The starting design is a helical minibinder of 86 residues that lays its second and third helices against a largely helical face of its target, the N utilization substance protein B homolog (NusB) from Mycoplasmatota.

Target sequence: MNNDSSSKISEKDKRILFLLNKYKARMHIINCIYQSELFNKNLSIQEILENCGENQLNANEIESLKIIEAKYDVFTRIAKKFISEDWEWNRILPLSRAIIIYGEYELLFNDPRVVINEMVNISKIYSPNNDYKFINKVLDLVSKNVIKKNTKDEKEN

Starting binder sequence: QKLKKLFRLFLKFIRRLVKKLDKRTIKRLKKAFKNAIKFIRKIFKRFGVDDDDLSPEVFEKILEVIFDPVKSLVKAHMKYEEEQKK

Predicted starting complex, target first:
Amino acid sequence: MNNDSSSKISEKDKRILFLLNKYKARMHIINCIYQSELFNKNLSIQEILENCGENQLNANEIESLKIIEAKYDVFTRIAKKFISEDWEWNRILPLSRAIIIYGEYELLFNDPRVVINEMVNISKIYSPNNDYKFINKVLDLVSKNVIKKNTKDEKEN
Amino acid sequence: QKLKKLFRLFLKFIRRLVKKLDKRTIKRLKKAFKNAIKFIRKIFKRFGVDDDDLSPEVFEKILEVIFDPVKSLVKAHMKYEEEQKK
């Protein structure tokens, strides 16, 4: 009896599918945030689930959106802090705002170099006018200030 | 090649979905598609995969990755434009 299907998908294909699936999951979440920013509303998982129609968010994407919803005002305030004095948050394109907010979320638990590179890649695909440079600057500043909190609790007591 | 056929299908899909969009927005969508293909080709080069040797599973995922975000972004934009007219 020969082996079944275990040799059908090459290891290269598995790695490519993994990367494409991660990109897809990021885009699902970013698109939900984009719609909130486009209509100047806070993110609401309830509205997302009612209005997505056929969009099927998987359990991990829904969990991510719940966390982003809970921290939405915090992420927005953090982003506003690191925007240059000559800019206003509402003058930034809604898609670029969504990429920044999602990037802040992912910075909580992934390597900043990876997160920023992926947000820049997404921005290069979908955002006009070299917004990827702006997104890079904002997320770099956030990573330097957010990651520092993780080290202070180790020292005393 | 297969990725070139996707560009033609993408243009037809966009024109059917968004007949009222201005030329500037259509130009942005064309650029986004080209940049998405460049991103996918970088992945292929990293693993030594030829455009012509795509497995059915990888090809199907590429279709999802390219078309789903564009469809969603366009629908959101059209909904926004409709709301602004009220």

From the binder's second helix, Phe39, Ile43 and Phe47 cover a stretch of the target that includes Ile16, Leu19, Tyr23 and Ile125. The third helix runs from the target's Leu17 and Leu20 to its Tyr34, Leu38 and Phe39. Every structure and outcome here is computed, so what we say about binding is a model's prediction rather than a measurement. Each candidate makes substitutions in the baseline, the best binder so far, and is compared with it.

We begin with V58L/Y80L. Binder Val58 touches the target's Asp13, Ile16 and Leu17, while Tyr80 rests on its Leu38 and Phe39. Predicted stability is essentially unchanged, so the baseline stays. Leu58 keeps the two hydrophobic partners, and Leu80 covers the same residues as the tyrosine.

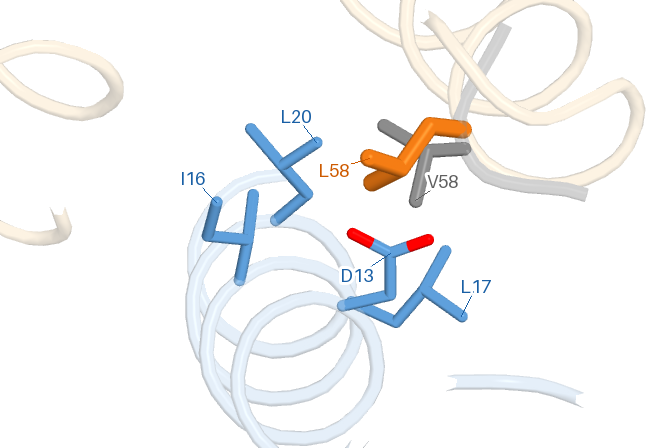
V58L beside target Asp13, Ile16, Leu17 and Leu20, with the old side chain in gray, the new one in orange and target residues in blue. Dashes in these pictures mark polar contacts in a single prediction; some don't hold up in repeat predictions, and the text doesn't count them.

Next is R28W, in the second helix, where the arginine only grazes the target's Pro128. This is predicted to stabilize the complex, and we carry it forward. Trp28 hydrogen-bonds to the backbone of target Tyr126, perhaps because a rigid ring presents its donor more steadily than a flexible arginine does.

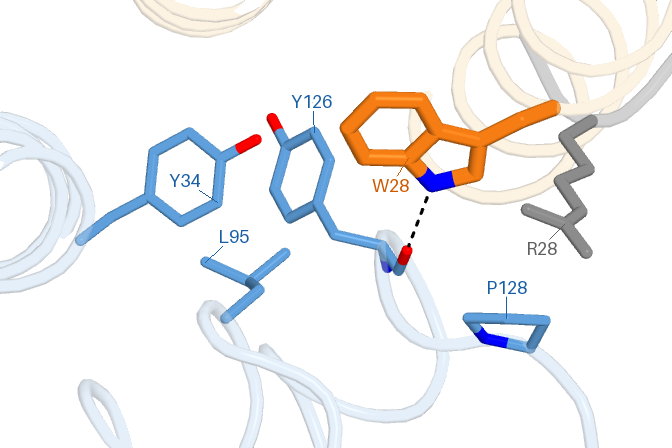
R28W with target Tyr34, Leu95, Tyr126 and Pro128.

F39Y adds a hydroxyl to a binder ring that sits against the target's Tyr23, Asn121 and Ile125. The complex is predicted to gain stability, and Tyr39 joins the baseline. The ring keeps its partners while the hydroxyl reaches target Glu118, so the likely benefit is a hydrogen bond gained without giving up packing.

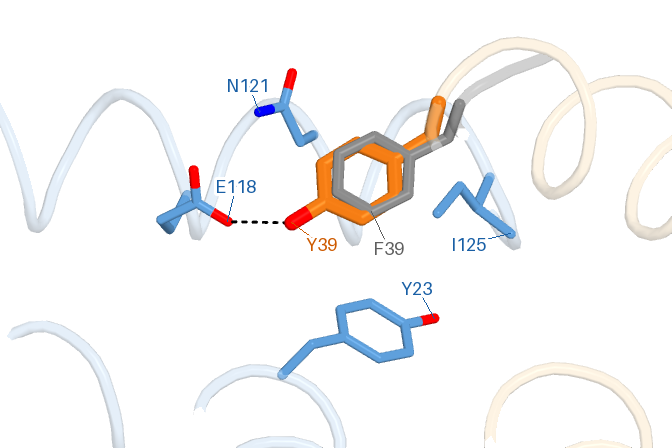
F39Y among target Tyr23, Glu118, Asn121 and Ile125.

Now consider S72M/Y80L, in the third helix. Ser72 touches target Asn31, and Tyr80 still lies on target Leu38 and Phe39. The pair is predicted to stabilize the complex, and both are kept. Met72 spans the target's His28 and Asn31, Leu80 retains the tyrosine's partners, and binder His77 gains a hydrogen bond to target Tyr34. Methionine's longer reach may help, but neither substitution is tested alone.

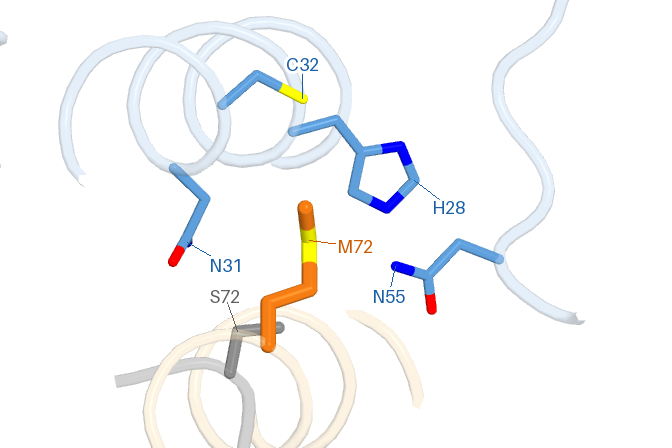
S72M near target His28, Asn31 and Cys32.

V58L returns by itself, with the valine now touching target Asp13 and Leu17. Predicted stability holds level, and the valine stays. Leucine trades Asp13 for the target's Ile16, apparently an even exchange.

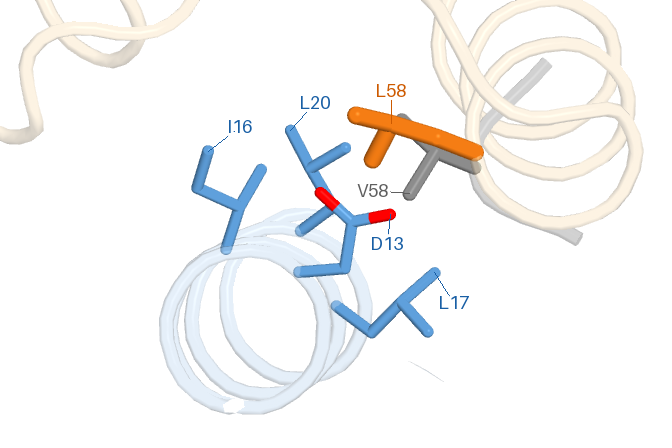
V58L with target Asp13, Ile16, Leu17 and Leu20.

V65I/A76I enlarges two third-helix side chains: Val65, against target Leu20 and Tyr23, and Ala76, against target Gln35. Together they are predicted to stabilize the complex, giving a new baseline. Ile65 lies on the target's Leu20 and Lys24, and Ile76 spreads across its Asn31, Tyr34 and Gln35. Binder Ile40 also reaches target Leu20. Fuller packing plausibly outweighs the hydrogen bonds lost from binder Ser55 and Lys61, though we cannot divide the credit between the isoleucines.

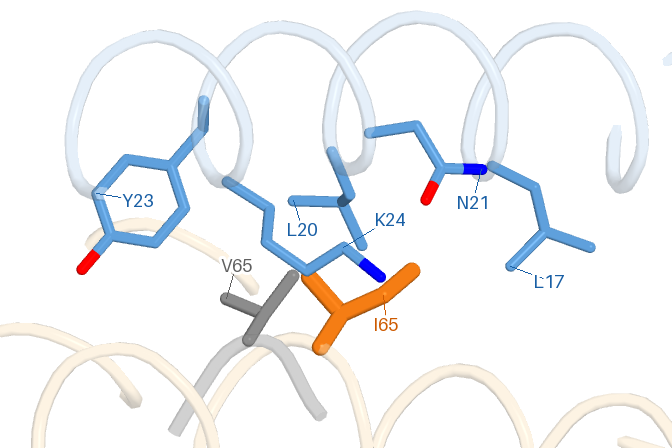
V65I beside target Leu20, Tyr23 and Lys24.

In A36Y/V70R, both original residues are at the limit of contact, Ala36 with target Tyr23 and Ile125, and Val70 with target Tyr126. The candidate is predicted to destabilize the complex greatly and is dropped. Tyr36 does press on the alanine's neighbors, but Arg70 finds no lasting partner and the binder shifts. Its Asn35 loses a hydrogen bond to the backbone of target Ile125. Perhaps the tyrosine is too large for the gap, although the arginine could also be responsible.

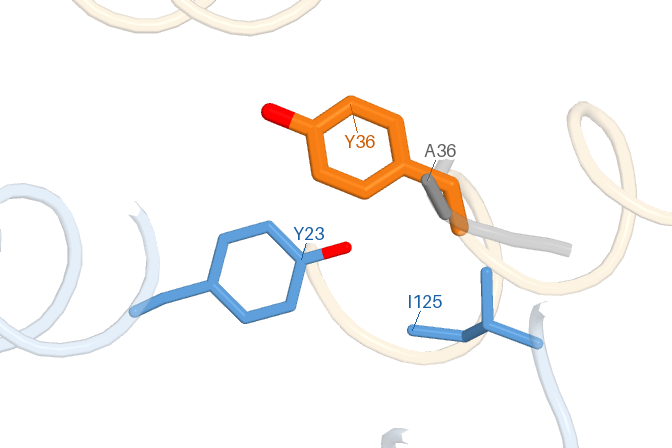
A36Y with target Tyr23 and Ile125.

R46W/K79W replaces an arginine that brushes target Leu19 and a lysine that leans on target Phe39. A large destabilization is predicted, and neither is retained. Trp46 makes no consistent contact, whereas Trp79 touches the target's Tyr34, Gln35 and Phe39 and hydrogen-bonds to Gln35. The binder moves, however, and its Ala32, Asn35 and Ile40 all lose contacts. Local gains seem unable to pay for disturbing the second helix.

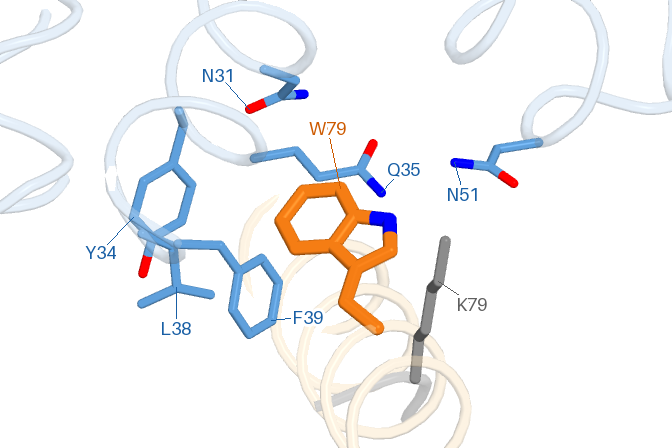
K79W near target Tyr34, Gln35, Leu38 and Phe39.

We turn to I65L/P69K. Ile65 rests on target Leu20 and Lys24, while Pro69 sits on target Met27 and hydrogen-bonds through its backbone to target Asn31. This pair is predicted to destabilize the complex severely, so the baseline stands. Leu65 keeps its partners and adds target Tyr23, but Lys69 gives up both of the proline's for target Tyr126. Proline's compact ring may suit this spot and shape the helix, though the substitutions are not tested separately.

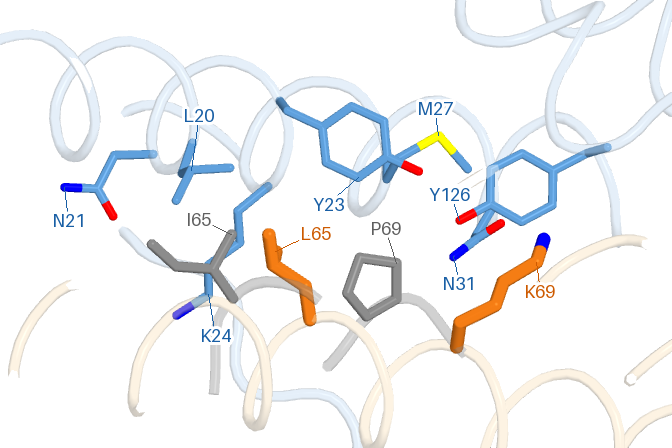
I65L/P69K with target Leu20, Tyr23, Lys24, Met27, Asn31 and Tyr126.

K31W/L73M changes a lysine with no stable target contact and a leucine touching the target's Asn31, Tyr34 and Tyr126. The prediction shows no real difference, and neither is adopted. Trp31 lies along target Tyr126, Ser127 and Pro128, while Met73 lets go of Tyr34. A gain and a loss could be cancelling, or both could be unimportant.

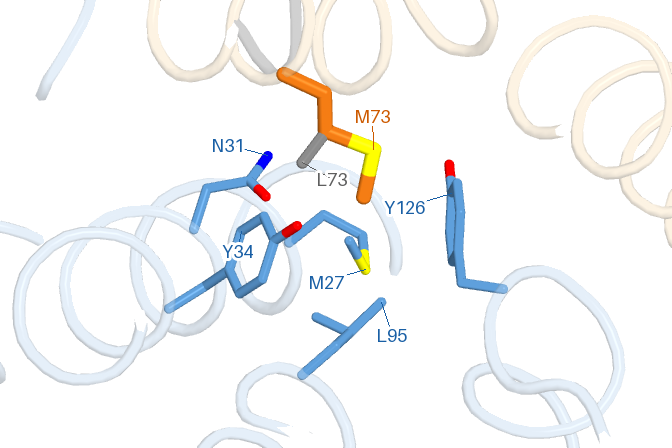
L73M among target Met27, Asn31, Tyr34 and Tyr126.

K31W alone replaces that same unengaged lysine. Predicted stability again stays where it is, as does the baseline. Tryptophan covers the same target residues, so neither half of the previous pair seems to matter much. The added contacts do not explain the flat result.

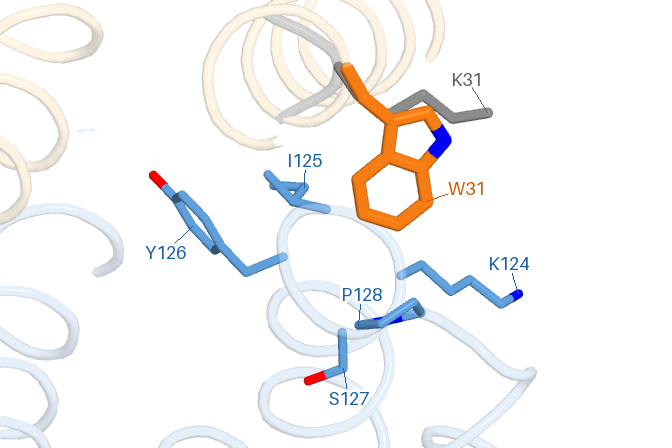
K31W alongside target Lys124, Ile125, Tyr126, Ser127 and Pro128.

R8K sits in the binder's first helix, where the arginine has no regular contact with the target. It is predicted to be neutral and is not kept. The lysine preserves the charge and is equally unengaged.

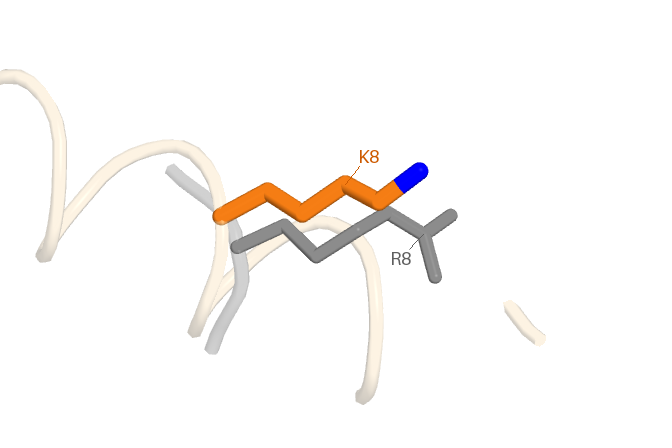
R8K, with no target residue close enough to draw.

L80Q puts a polar side chain where leucine meets target Leu38 and Phe39. The complex is predicted to be about as stable as before, and leucine remains. Glutamine touches both residues, as tyrosine and leucine do, suggesting a tolerant position at the interface's edge.

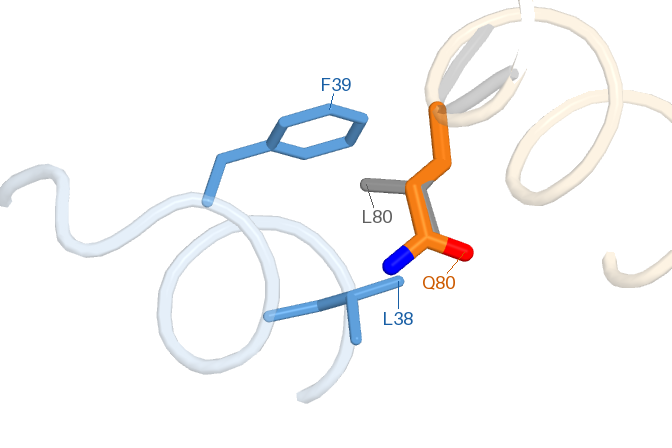
L80Q against target Leu38 and Phe39.

L73I moves the branch point of the leucine that touches target Asn31, Tyr34 and Tyr126. No appreciable change in stability is predicted, so we keep Leu73. Like methionine, isoleucine loses Tyr34, a contact that appears dispensable for this position.

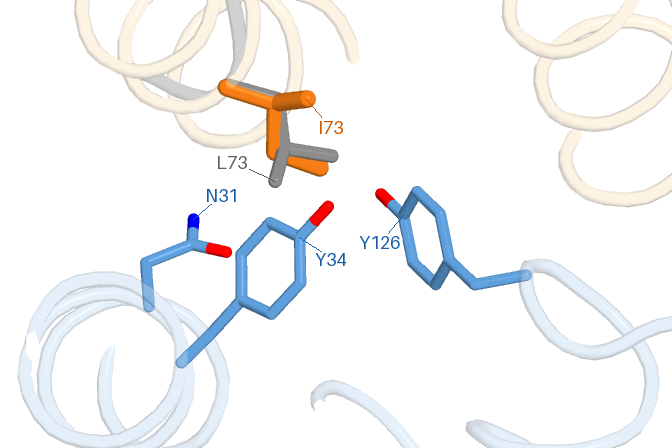
L73I with target Asn31, Tyr34 and Tyr126.

V49D/I76N makes two hydrophobic residues polar. Val49, in a binder loop, touches target Lys12 and Ile16, and Ile76 covers target Asn31, Tyr34 and Gln35. The pair is predicted to destabilize the complex sharply and is set aside. Asp49 loses steady contact despite the lysine nearby, Asn76 hydrogen-bonds to target Tyr34 and Gln35, and the binder is displaced. The new bonds probably cannot replace the lost nonpolar packing, though either substitution might dominate.

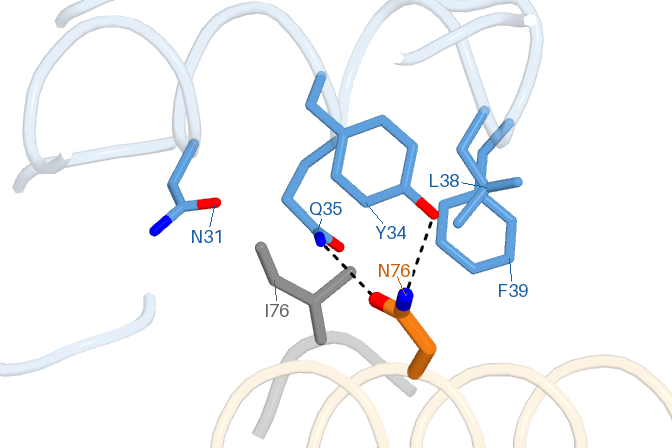
I76N near target Asn31, Tyr34, Gln35, Leu38 and Phe39.

The best design therefore carries R28W/F39Y/V65I/S72M/A76I/Y80L. It is predicted to form a far more stable complex than the starting design, and its interface is modelled with confidence.

Final binder sequence: QKLKKLFRLFLKFIRRLVKKLDKRTIKWLKKAFKNAIKYIRKIFKRFGVDDDDLSPEVFEKILEIIFDPVKMLVKIHMKLEEEQKK

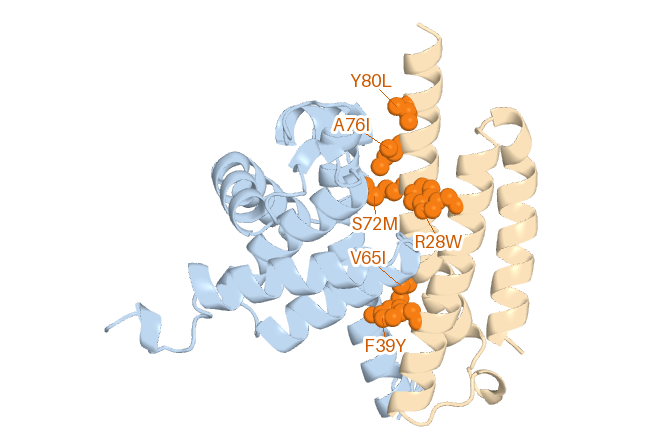
The whole final complex, with the target in pale blue, the binder in pale orange and side chains that differ from the start as orange spheres.

So what does this target want? On the binder's second helix, the predictions favor aromatic side chains that also donate hydrogen bonds: Trp28 to the backbone of target Tyr126, and Tyr39 to target Glu118. Binder Asn35 holds the neighboring target backbone, while Ile43, Phe47 and Val49 give target Ile16 a hydrophobic cover. On the third helix, they favor medium-sized nonpolar residues, with Ile65 on target Leu20, Pro69 on target Met27, and Met72 and Ile76 around target Asn31, although that evidence comes from paired substitutions. Binder positions 8, 31, 58, 73 and 80 tolerate the alternatives tried.

The predictions disfavor the pairs that put large side chains at binder positions 36 and 70 or 46 and 79, replace Ile65 and Pro69, or make 49 and 76 polar. Each of those creates new contacts somewhere, but an added contact appears worthwhile only when the rest of the binder stays well seated.